# Side-chain swaps in a minibinder against RaiA

The target was the bacterial ribosome-associated translation inhibitor RaiA.

Target sequence: MTMEANVLIHWKGLRNDEDVQIHLSDRCREIAEEFPETQLYELSIEASHRKIQCHGHVNGKQTRVAAHAQDLPTARQAADLVLDKLHRELRREHDKRIFSRRRRAQRDPSKRILQ

Starting binder sequence: DELIEIAERILRAAERGGVDAEQLRVYLFFYKIASEKARESGSEEDRRRARFYREMVRGYAREVLEELRALQ

Structure prediction before any mutation:
Amino acid sequence: MTMEANVLIHWKGLRNDEDVQIHLSDRCREIAEEFPETQLYELSIEASHRKIQCHGHVNGKQTRVAAHAQDLPTARQAADLVLDKLHRELRREHDKRIFSRRRRAQRDPSKRILQ
Amino acid sequence: DELIEIAERILRAAERGGVDAEQLRVYLFFYKIASEKARESGSEEDRRRARFYREMVRGYAREVLEELRALQ
């Protein structure tokens, strides 16, 4: 039985490119095979005055990483850079879990900050 | 949206103070998109996604603010 991560790619201010869409989806699924605890890969690719930027995050059980890239000439370059950053962060978080035996020392970041 | 205004002020303060706010920046971006889509569509799925991003923004904004306060 194959469990596949959910991959969402949003295109803002430019036409989606089917070849780029397929490429990015394949990359996300390859990363998800390396990190099976990940469940959602979401990217937003945005045009901004002749340049491209990308925002991305990966979520899963006990896994949350996010990255941003800007001022790139193409959608593929911006999104690939974000995926590279996310991949590195996933490796870092994975290594921390292996290295650390602590149960849960951190405060929940979702606490309300508006009083 | 009040949360958006507050989070943007915290991001600007983090930039001035040299505090890493990458997570807040990304989740705020997705929250803006999800919030607008939820208003336009009215669907429960879009509202749920907006709530998810709202909680992430709240949590990361608090973390950045605490770090900024520790520098003072």
């Amino acid at each position: 039985m194959t469990m596949e991560a959910n991959v969402l790619i949003h295109w803002k201010g430019l036409r989606n490119d089917e070849d780029v869409q397929i490429h990015l989806s394949d990359r996300c699924r390859e990363i998800a095979e390396e990190f099976p605890e990940t469940q959602l890969y979401e990217l937003s690719i945005e045009a901004s005055h002749r340049k491209i930027q990308c925002h991305g995050h990966v979520n899963g059980k006990q896994t949350r990483v996010a990255a941003h890239a800007q001022d790139l000439p193409t959608a593929r370059q911006a999104a690939d850079l974000v995926l590279d950053k996310l991949h590195r962060e996933l490796r870092r978080e994975h290594d921390k879990r292996i290295f650390s035996r602590r149960r849960r020392a951190q405060r929940d970041p979702s606490k309300r900050i508006l009083q | 949206d009040e949360l958006i205004e507050i989070a943007e002020r915290i991001l600007r303060a983090a930039e001035r103070g040299g505090v890493d706010a990458e997570q807040l920046r990304v989740y705020l971006f997705f929250y803006k998109i999800a919030s607008e889509k939820a208003r336009e569509s009215g669907s429960e799925e879009d509202r749920r996604r907006a709530r998810f991003y709202r909680e992430m923004v709240r949590g990361y904004a608090r973390e950045v603010l605490e770090e900024l306060r520790a520098l003072q």

None of these binders was made or assayed, and all structures and binding effects are predictions.

(1) The predicted verdict on Glu22His was reduced binding relative to the starting design. In binder helix 2, Glu22 had rested against target Ala67 and hydrogen-bonded to the backbone of target His68. Histidine bonded to the backbone of target Ala66 instead, and binder Phe30 lost contact with target Leu43. The stiffer imidazole side chain may have been unable to reproduce the reach of glutamate. The starting design remained the running best.

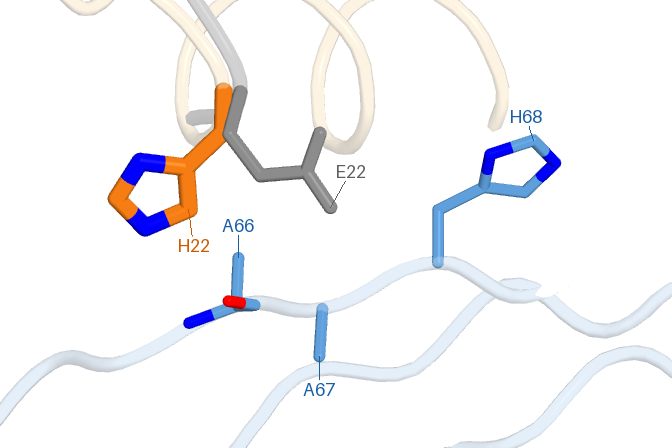
Glu22His near target Ala66, Ala67 and His68, with the old side chain in gray, the new one in orange and target residues in blue. These views use one predicted model apiece and draw its polar contacts as dashes; a bond that most other predictions lack is treated as absent in the text.

(2) When Arg47Glu was introduced into the running best, predicted binding held steady. Neither side chain at this helix 3 position made a lasting contact with RaiA, which probably explains why reversing the charge mattered so little. Elsewhere, binder Glu22 gained contact with target His68, while binder Phe30 lost target Leu43. The swap was not retained.

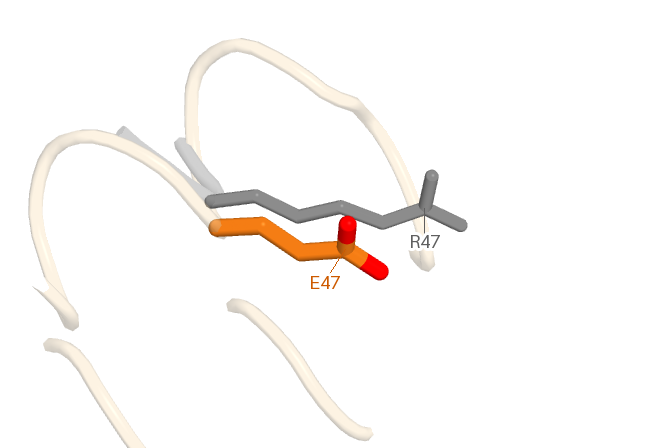
Arg47Glu, with no target residue near enough to be drawn.

(3) The Met56His candidate was predicted to bind less avidly than the running best. Met56, in binder helix 3, had lain against target Arg64. Histidine preserved that contact and added a hydrogen bond to target Asn59, so the contacts alone did not explain the decline. One possibility is that a nonpolar side chain suits the aliphatic stretch of the arginine better than a polar ring does. Methionine was kept.

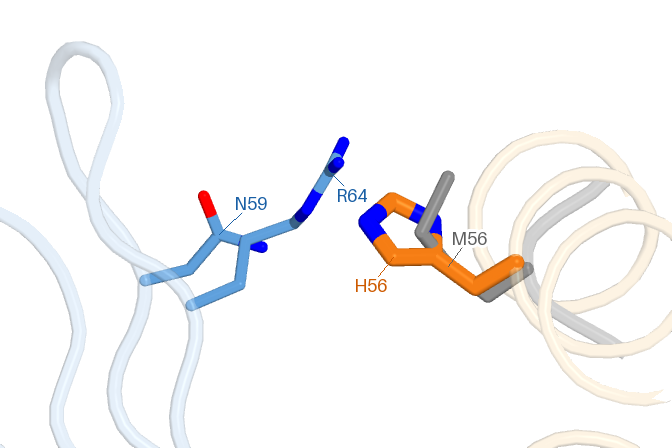
Met56His with target Asn59 and Arg64.

(4) For Arg58Leu, the computed verdict was essentially unchanged binding. Neither arginine nor leucine at this helix 3 position engaged the target consistently, so removing the charge presumably had little bearing on the interface. Binder Phe30 again lost its contact with target Leu43, without evident cost. The running best stayed the same.

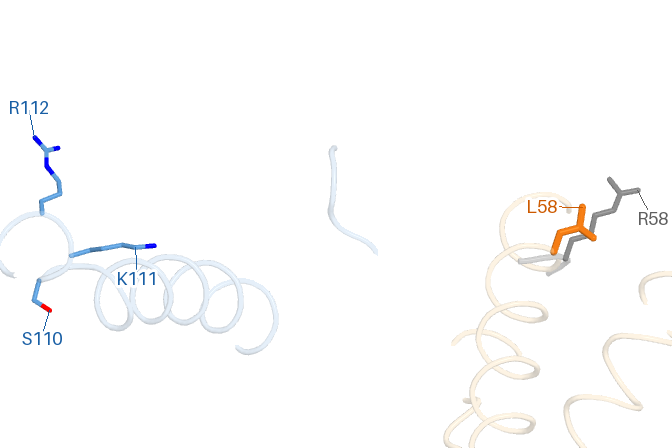
Arg58Leu with target Ser110, Lys111 and Arg112.

(5) With Ile33Met in place, modelled binding improved. Ile33, in binder helix 2, had only grazed target Lys12 and Ser44, whereas methionine settled against target His10 and Lys12. Its longer, unbranched side chain probably spanned a gap that the beta-branched isoleucine could not. This candidate became the running best.

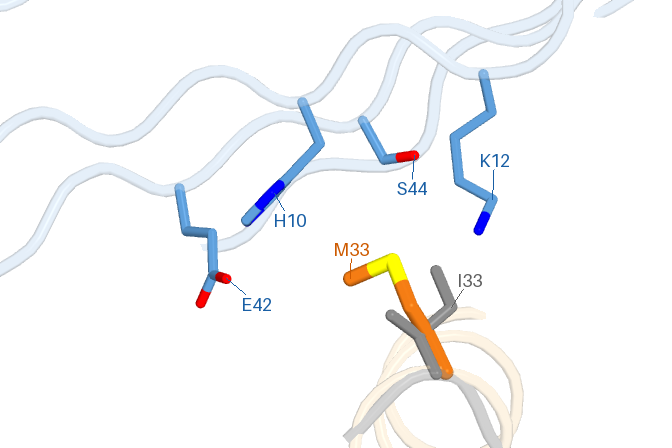
Ile33Met with target His10, Lys12, Glu42 and Ser44.

(6) The Glu22Tyr candidate was expected to bind far less avidly than the running best. Binder Glu22 had contacted target Ala67 and His68 and hydrogen-bonded to the backbone of the latter. With tyrosine, the binder could not be placed reliably on the target, leaving no new contacts to interpret. A bulky ring may fit poorly here, although that remained conjecture. The swap was rejected.

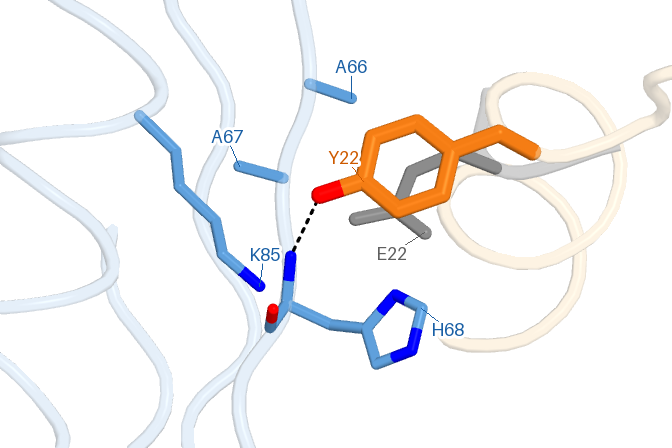
Glu22Tyr with target Ala66, Ala67, His68 and Lys85.

(7) The predicted verdict on Gln23Asn, Tyr27Gly and Phe52Trp together was greatly reduced binding. In binder helix 2, Gln23 had hydrogen-bonded to the backbone of target Arg64 and Ala66 and lain against Val65 and Ala66, but the shorter asparagine scarcely reached Ala66. Glycine, which also tends to destabilize helices, removed the packing and hydrogen bond between binder Tyr27 and target His57. In helix 3, tryptophan contacted target Leu40 and Asn59, where phenylalanine had only brushed Asn59. Binder Met56 gained target His57, but binder Arg25 lost target His68, and binder Arg49 lost its salt bridge to target Glu42. The losses apparently outweighed the gains, though no single swap could be blamed. None was kept.

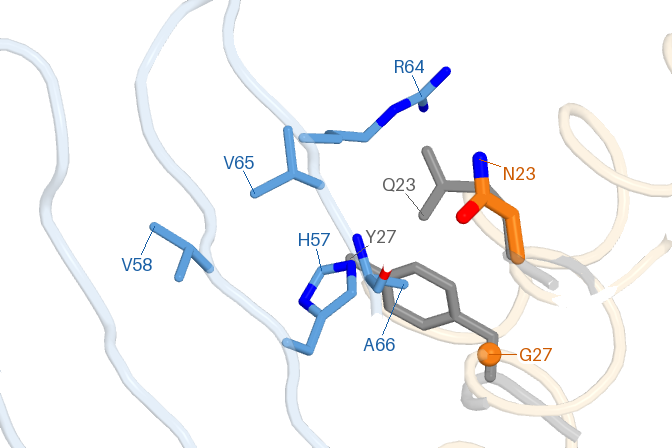
Gln23Asn and Tyr27Gly with target His57, Val58, Arg64, Val65 and Ala66.

(8) When Arg49His was introduced, predicted binding declined sharply. Arg49, in binder helix 3, had formed a salt bridge with target Glu42, and histidine made no persistent contact at all. Being shorter and mostly uncharged at neutral pH, histidine is a poor partner for a distant carboxylate, which plausibly contributed to the loss. Arginine was retained.

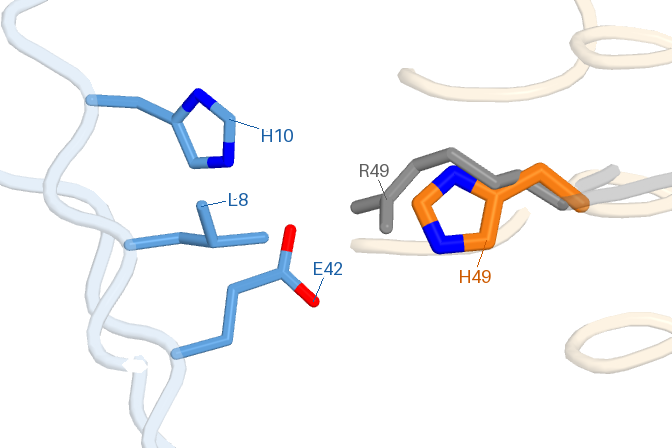
Arg49His with target Leu8, His10 and Glu42.

(9) The Phe29Tyr candidate was predicted to bind more avidly than the running best. Phe29, in binder helix 2, had lain against target Ser44, Glu46 and His55. Tyrosine still packed against Ser44 and His55 and now hydrogen-bonded to Ser44 and Glu46, suggesting that its hydroxyl satisfied polar groups that phenylalanine had merely covered. Elsewhere, binder Glu22 gained a hydrogen bond to target His68, binder Tyr27 lost its bond to target His57, and binder Met33 lost contact with target Lys12. The swap was carried forward alongside Ile33Met.

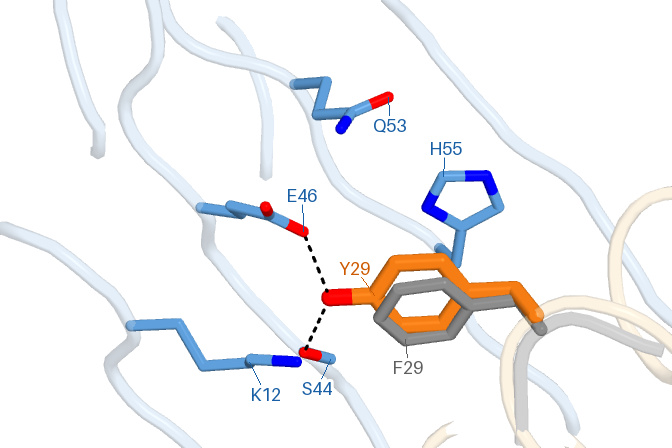
Phe29Tyr with target Lys12, Ser44, Glu46, Gln53 and His55.

(10) For the combination of Glu22Gln, Arg25Val and Phe52Ile, the computed verdict was little change in binding. In helix 2, glutamine gave up the hydrogen bonds of glutamate to target His68 but lay along target Ala66, Ala67 and His68, while valine maintained the contact that arginine had made with His68. In helix 3, isoleucine lost a marginal contact with target Asn59. Binder Tyr27 regained its bond to target His57, and binder Met56 lost target Arg64. The charges at binder positions 22 and 25 thus appeared dispensable, although opposing effects could have cancelled. The candidate was not adopted.

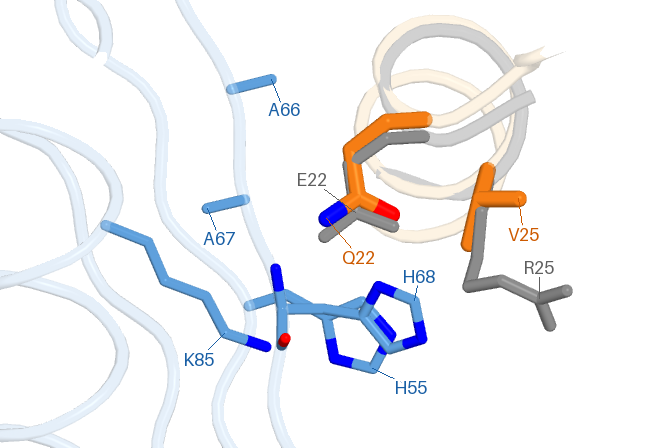
Glu22Gln and Arg25Val with target His55, Ala66, Ala67, His68 and Lys85.

(11) When Glu22Asn was made in the running best, modelled binding declined. The packing of glutamate against target Ala67 and His68 and its hydrogen bonds to His68 gave way to a bond with the backbone of target Ala66, as had happened with histidine. Since glutamine had been tolerated in combination, the likelier cause was the shorter reach of asparagine rather than its lack of charge. Glutamate stayed.

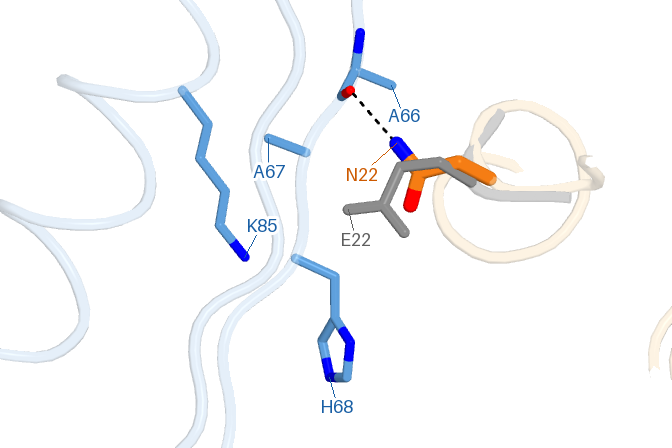
Glu22Asn with target Ala66, Ala67, His68 and Lys85.

(12) The candidate carrying Gln23Tyr, Arg25Leu and Met56Ile was expected to bind more avidly than the running best. Binder Tyr23 gave up the hydrogen bonds of glutamine to the backbone of target Arg64 and Ala66, but it covered target Val65 as well as Ala66 and bonded to target Glu89. Leucine preserved the contact with target His68, and isoleucine the contact with target Arg64. Binder Tyr27 gained a hydrogen bond to target His57 and packing against target Ala66, while binder Glu22 kept only the backbone bond among its contacts with target His68. Broader nonpolar contact may have produced the gain, but the contribution of each swap was not isolated. All three were carried forward.

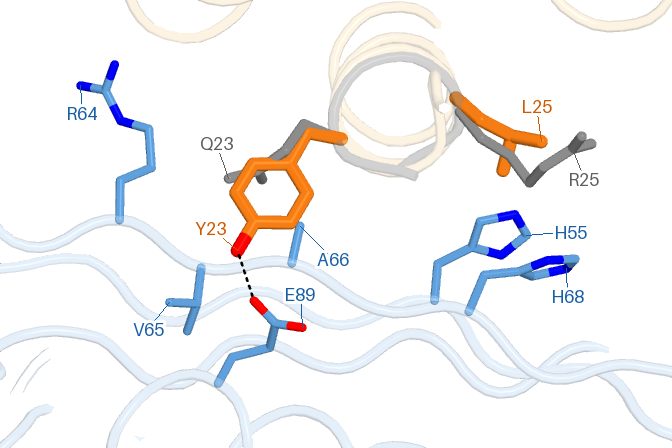
Gln23Tyr and Arg25Leu with target His55, Arg64, Val65, Ala66, His68 and Glu89.

(13) The predicted verdict on Tyr27Glu was weaker binding. Like tyrosine, glutamate touched and hydrogen-bonded to target His57, but it lacked the ring's contacts with target Arg64 and Ala66. Binder Tyr23 also lost target Val65, and binder Tyr53 lost its bond to target His57. Binder Glu22 gained packing against target His68 and a salt bridge to target Lys85, evidently too little to compensate. The breadth of the aromatic ring therefore seemed to matter beyond its hydrogen bond, and tyrosine was kept.

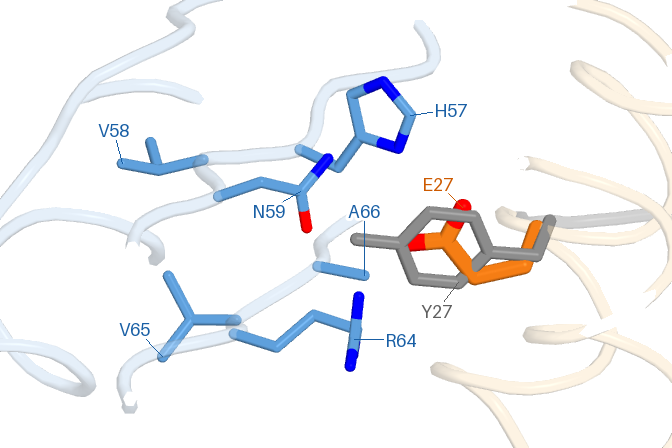
Tyr27Glu with target His57, Val58, Asn59, Arg64, Val65 and Ala66.

(14) On introduction of Tyr23Phe, computed binding held steady. Phenylalanine covered target Val65 and Ala66 as tyrosine had, but could not hydrogen-bond to target Glu89. Binder Glu22 meanwhile recovered a hydrogen bond to target His68. The result suggested that the ring was the useful part of binder Tyr23 and that the hydroxyl added little. The running best was unchanged.

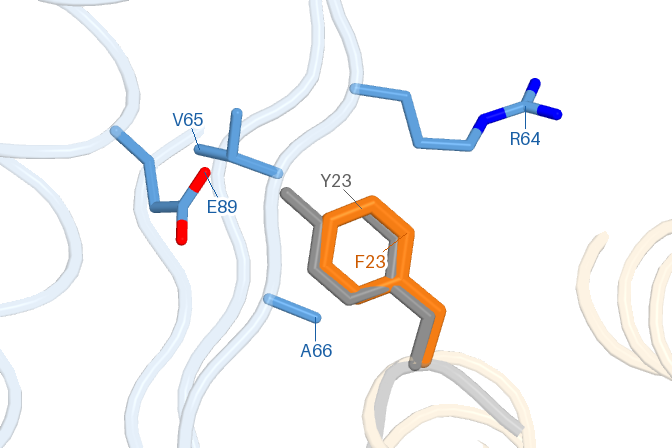
Tyr23Phe with target Arg64, Val65, Ala66 and Glu89.

(15) The Tyr53Ala candidate was predicted to bind about as well as the running best. Tyr53, in binder helix 3, had hydrogen-bonded to target Glu42 and His57 and rested against the latter. Alanine made no stable contact, and the salt bridge from binder Arg49 to target Glu42 also disappeared. The contacts did not explain this tolerance, which cautioned against attributing the effect of Arg49His solely to the lost bridge. The swap was not taken up.

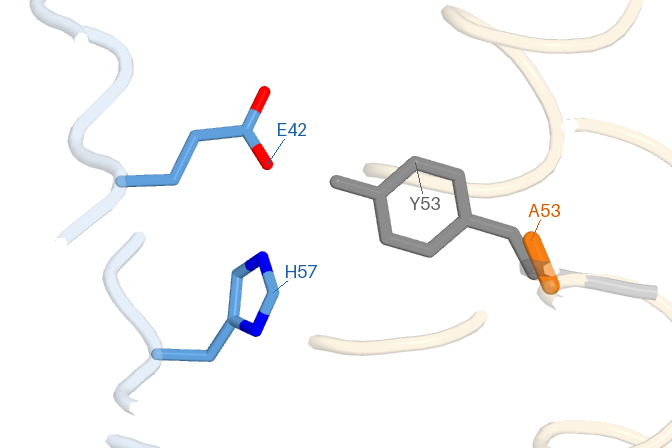
Tyr53Ala with target Glu42 and His57.

(16) The modelled verdict on Tyr27Asn was much weaker binding. Tyrosine had spanned target His57, Arg64 and Ala66 and hydrogen-bonded to His57, whereas asparagine made only glancing contact with His57. Binder Tyr23 lost its bond to target Glu89 and binder Ile56 lost target Arg64, although binder Glu22 gained a bond to target His68. Asparagine probably fared worse than glutamate because it was too short even to hold the target histidine. It was discarded.

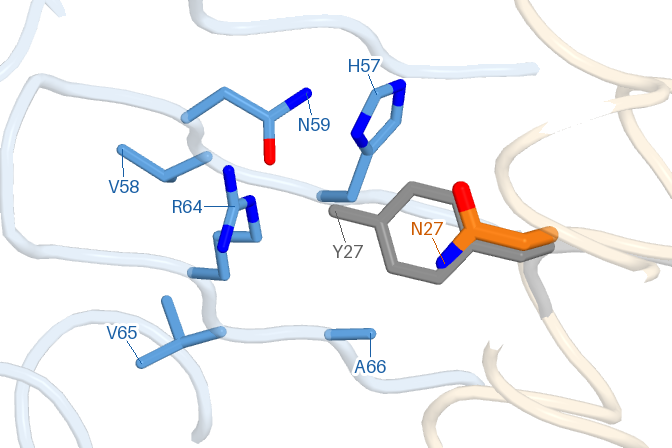
Tyr27Asn with target His57, Val58, Asn59, Arg64, Val65 and Ala66.

(17) When Arg49Lys was introduced, predicted binding stayed about level. Lysine preserved the salt bridge to target Glu42, and binder Glu22 formed another with target Lys85. Set beside the histidine result, this suggested that the position suited a long, positively charged side chain, with either an amine or a guanidinium tip. The running best kept arginine.

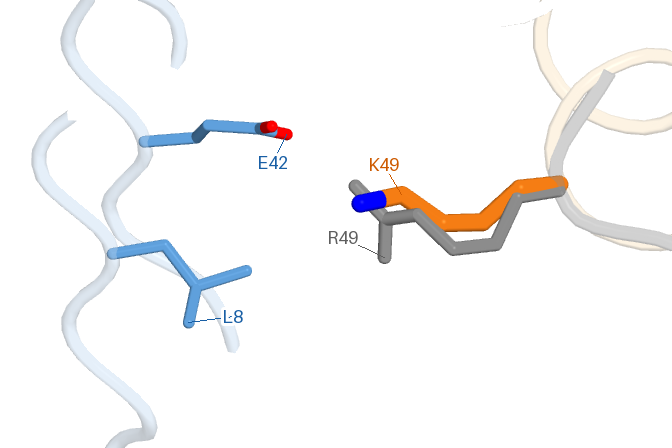
Arg49Lys with target Leu8 and Glu42.

(18) The Val26Ala candidate was expected to bind less avidly than the running best. Val26, in binder helix 2, had nestled against target His55, Ala66, Ala67 and His68, while alanine only skimmed target His55, Gly56, Ala66 and Ala67. Trimming the side chain probably left a void within the interface. New contacts from binder Glu22 to target His68 and Lys85, and from binder Tyr23 to target Glu89, did not make up for it. Valine was retained.

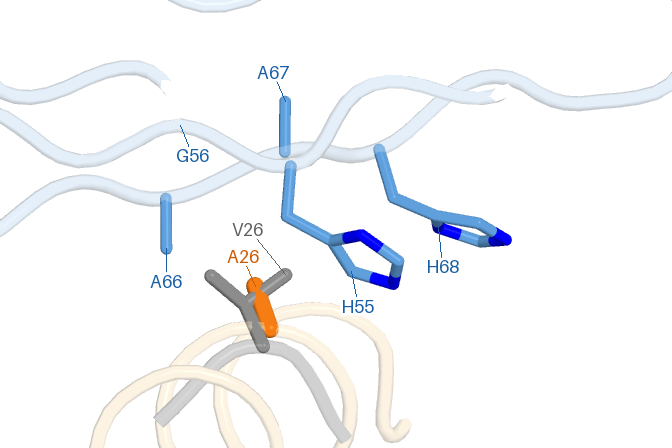
Val26Ala with target His55, Gly56, Ala66, Ala67 and His68.

(19) The computed verdict on Tyr29Trp was essentially unchanged binding. Tryptophan also hydrogen-bonded to target Ser44 and Glu46 and lay against target His55, with its other packing shifted from Ser44 to Glu46. Binder Met33 regained contact with target Lys12. The indole NH could presumably stand in for the tyrosine hydroxyl, but the larger ring brought no clear advantage and was not adopted.

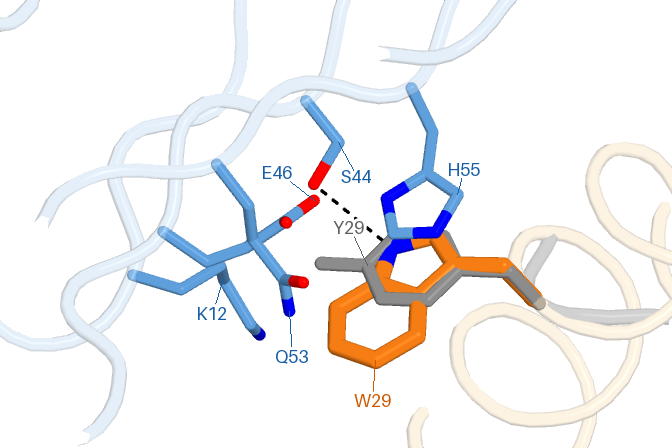
Tyr29Trp with target Lys12, Ser44, Glu46, Gln53 and His55.

The best design overall was candidate 12, which carried Gln23Tyr, Arg25Leu, Phe29Tyr, Ile33Met and Met56Ile. It was predicted to bind far better than the starting design, and its interface was modelled with confidence.

Final binder sequence: DELIEIAERILRAAERGGVDAEYLLVYLYFYKMASEKARESGSEEDRRRARFYREIVRGYAREVLEELRALQ

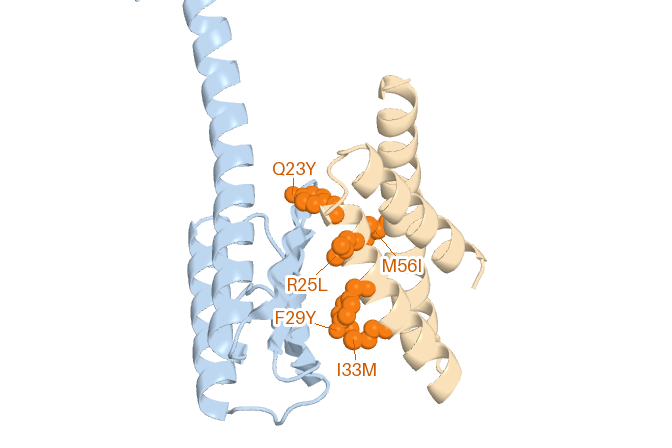
The whole final complex, with the target in pale blue, the binder in pale orange and the side chains that differ from the start as orange spheres.

Taken together, the predictions favored a binder whose helix 2 covered the strands of RaiA with aromatic and aliphatic side chains. Binder position 26 needed more bulk than alanine, and position 27 did best with tyrosine across target His57, Arg64 and Ala66. Position 29 favored an aromatic hydrogen-bond donor facing target Ser44 and Glu46, and position 33 favored methionine reaching target His10. Either tyrosine or phenylalanine served at position 23, over target Val65 and Ala66, and leucine was accommodated at position 25. Binder Phe30 contacted a broad patch around target Ser44 and Gly56, and binder Tyr60 lay against target Arg64, but neither was varied.

The predictions also favored glutamate, or possibly glutamine, at binder position 22, arginine or lysine at position 49 opposite target Glu42, and a nonpolar residue at position 56 beside target Arg64. Binder positions 47, 53 and 58 tolerated the swaps tried. The choices to avoid, according to the predictions, were histidine, tyrosine or asparagine at position 22, alanine at 26, small or acidic residues at 27, and histidine at 49 or 56.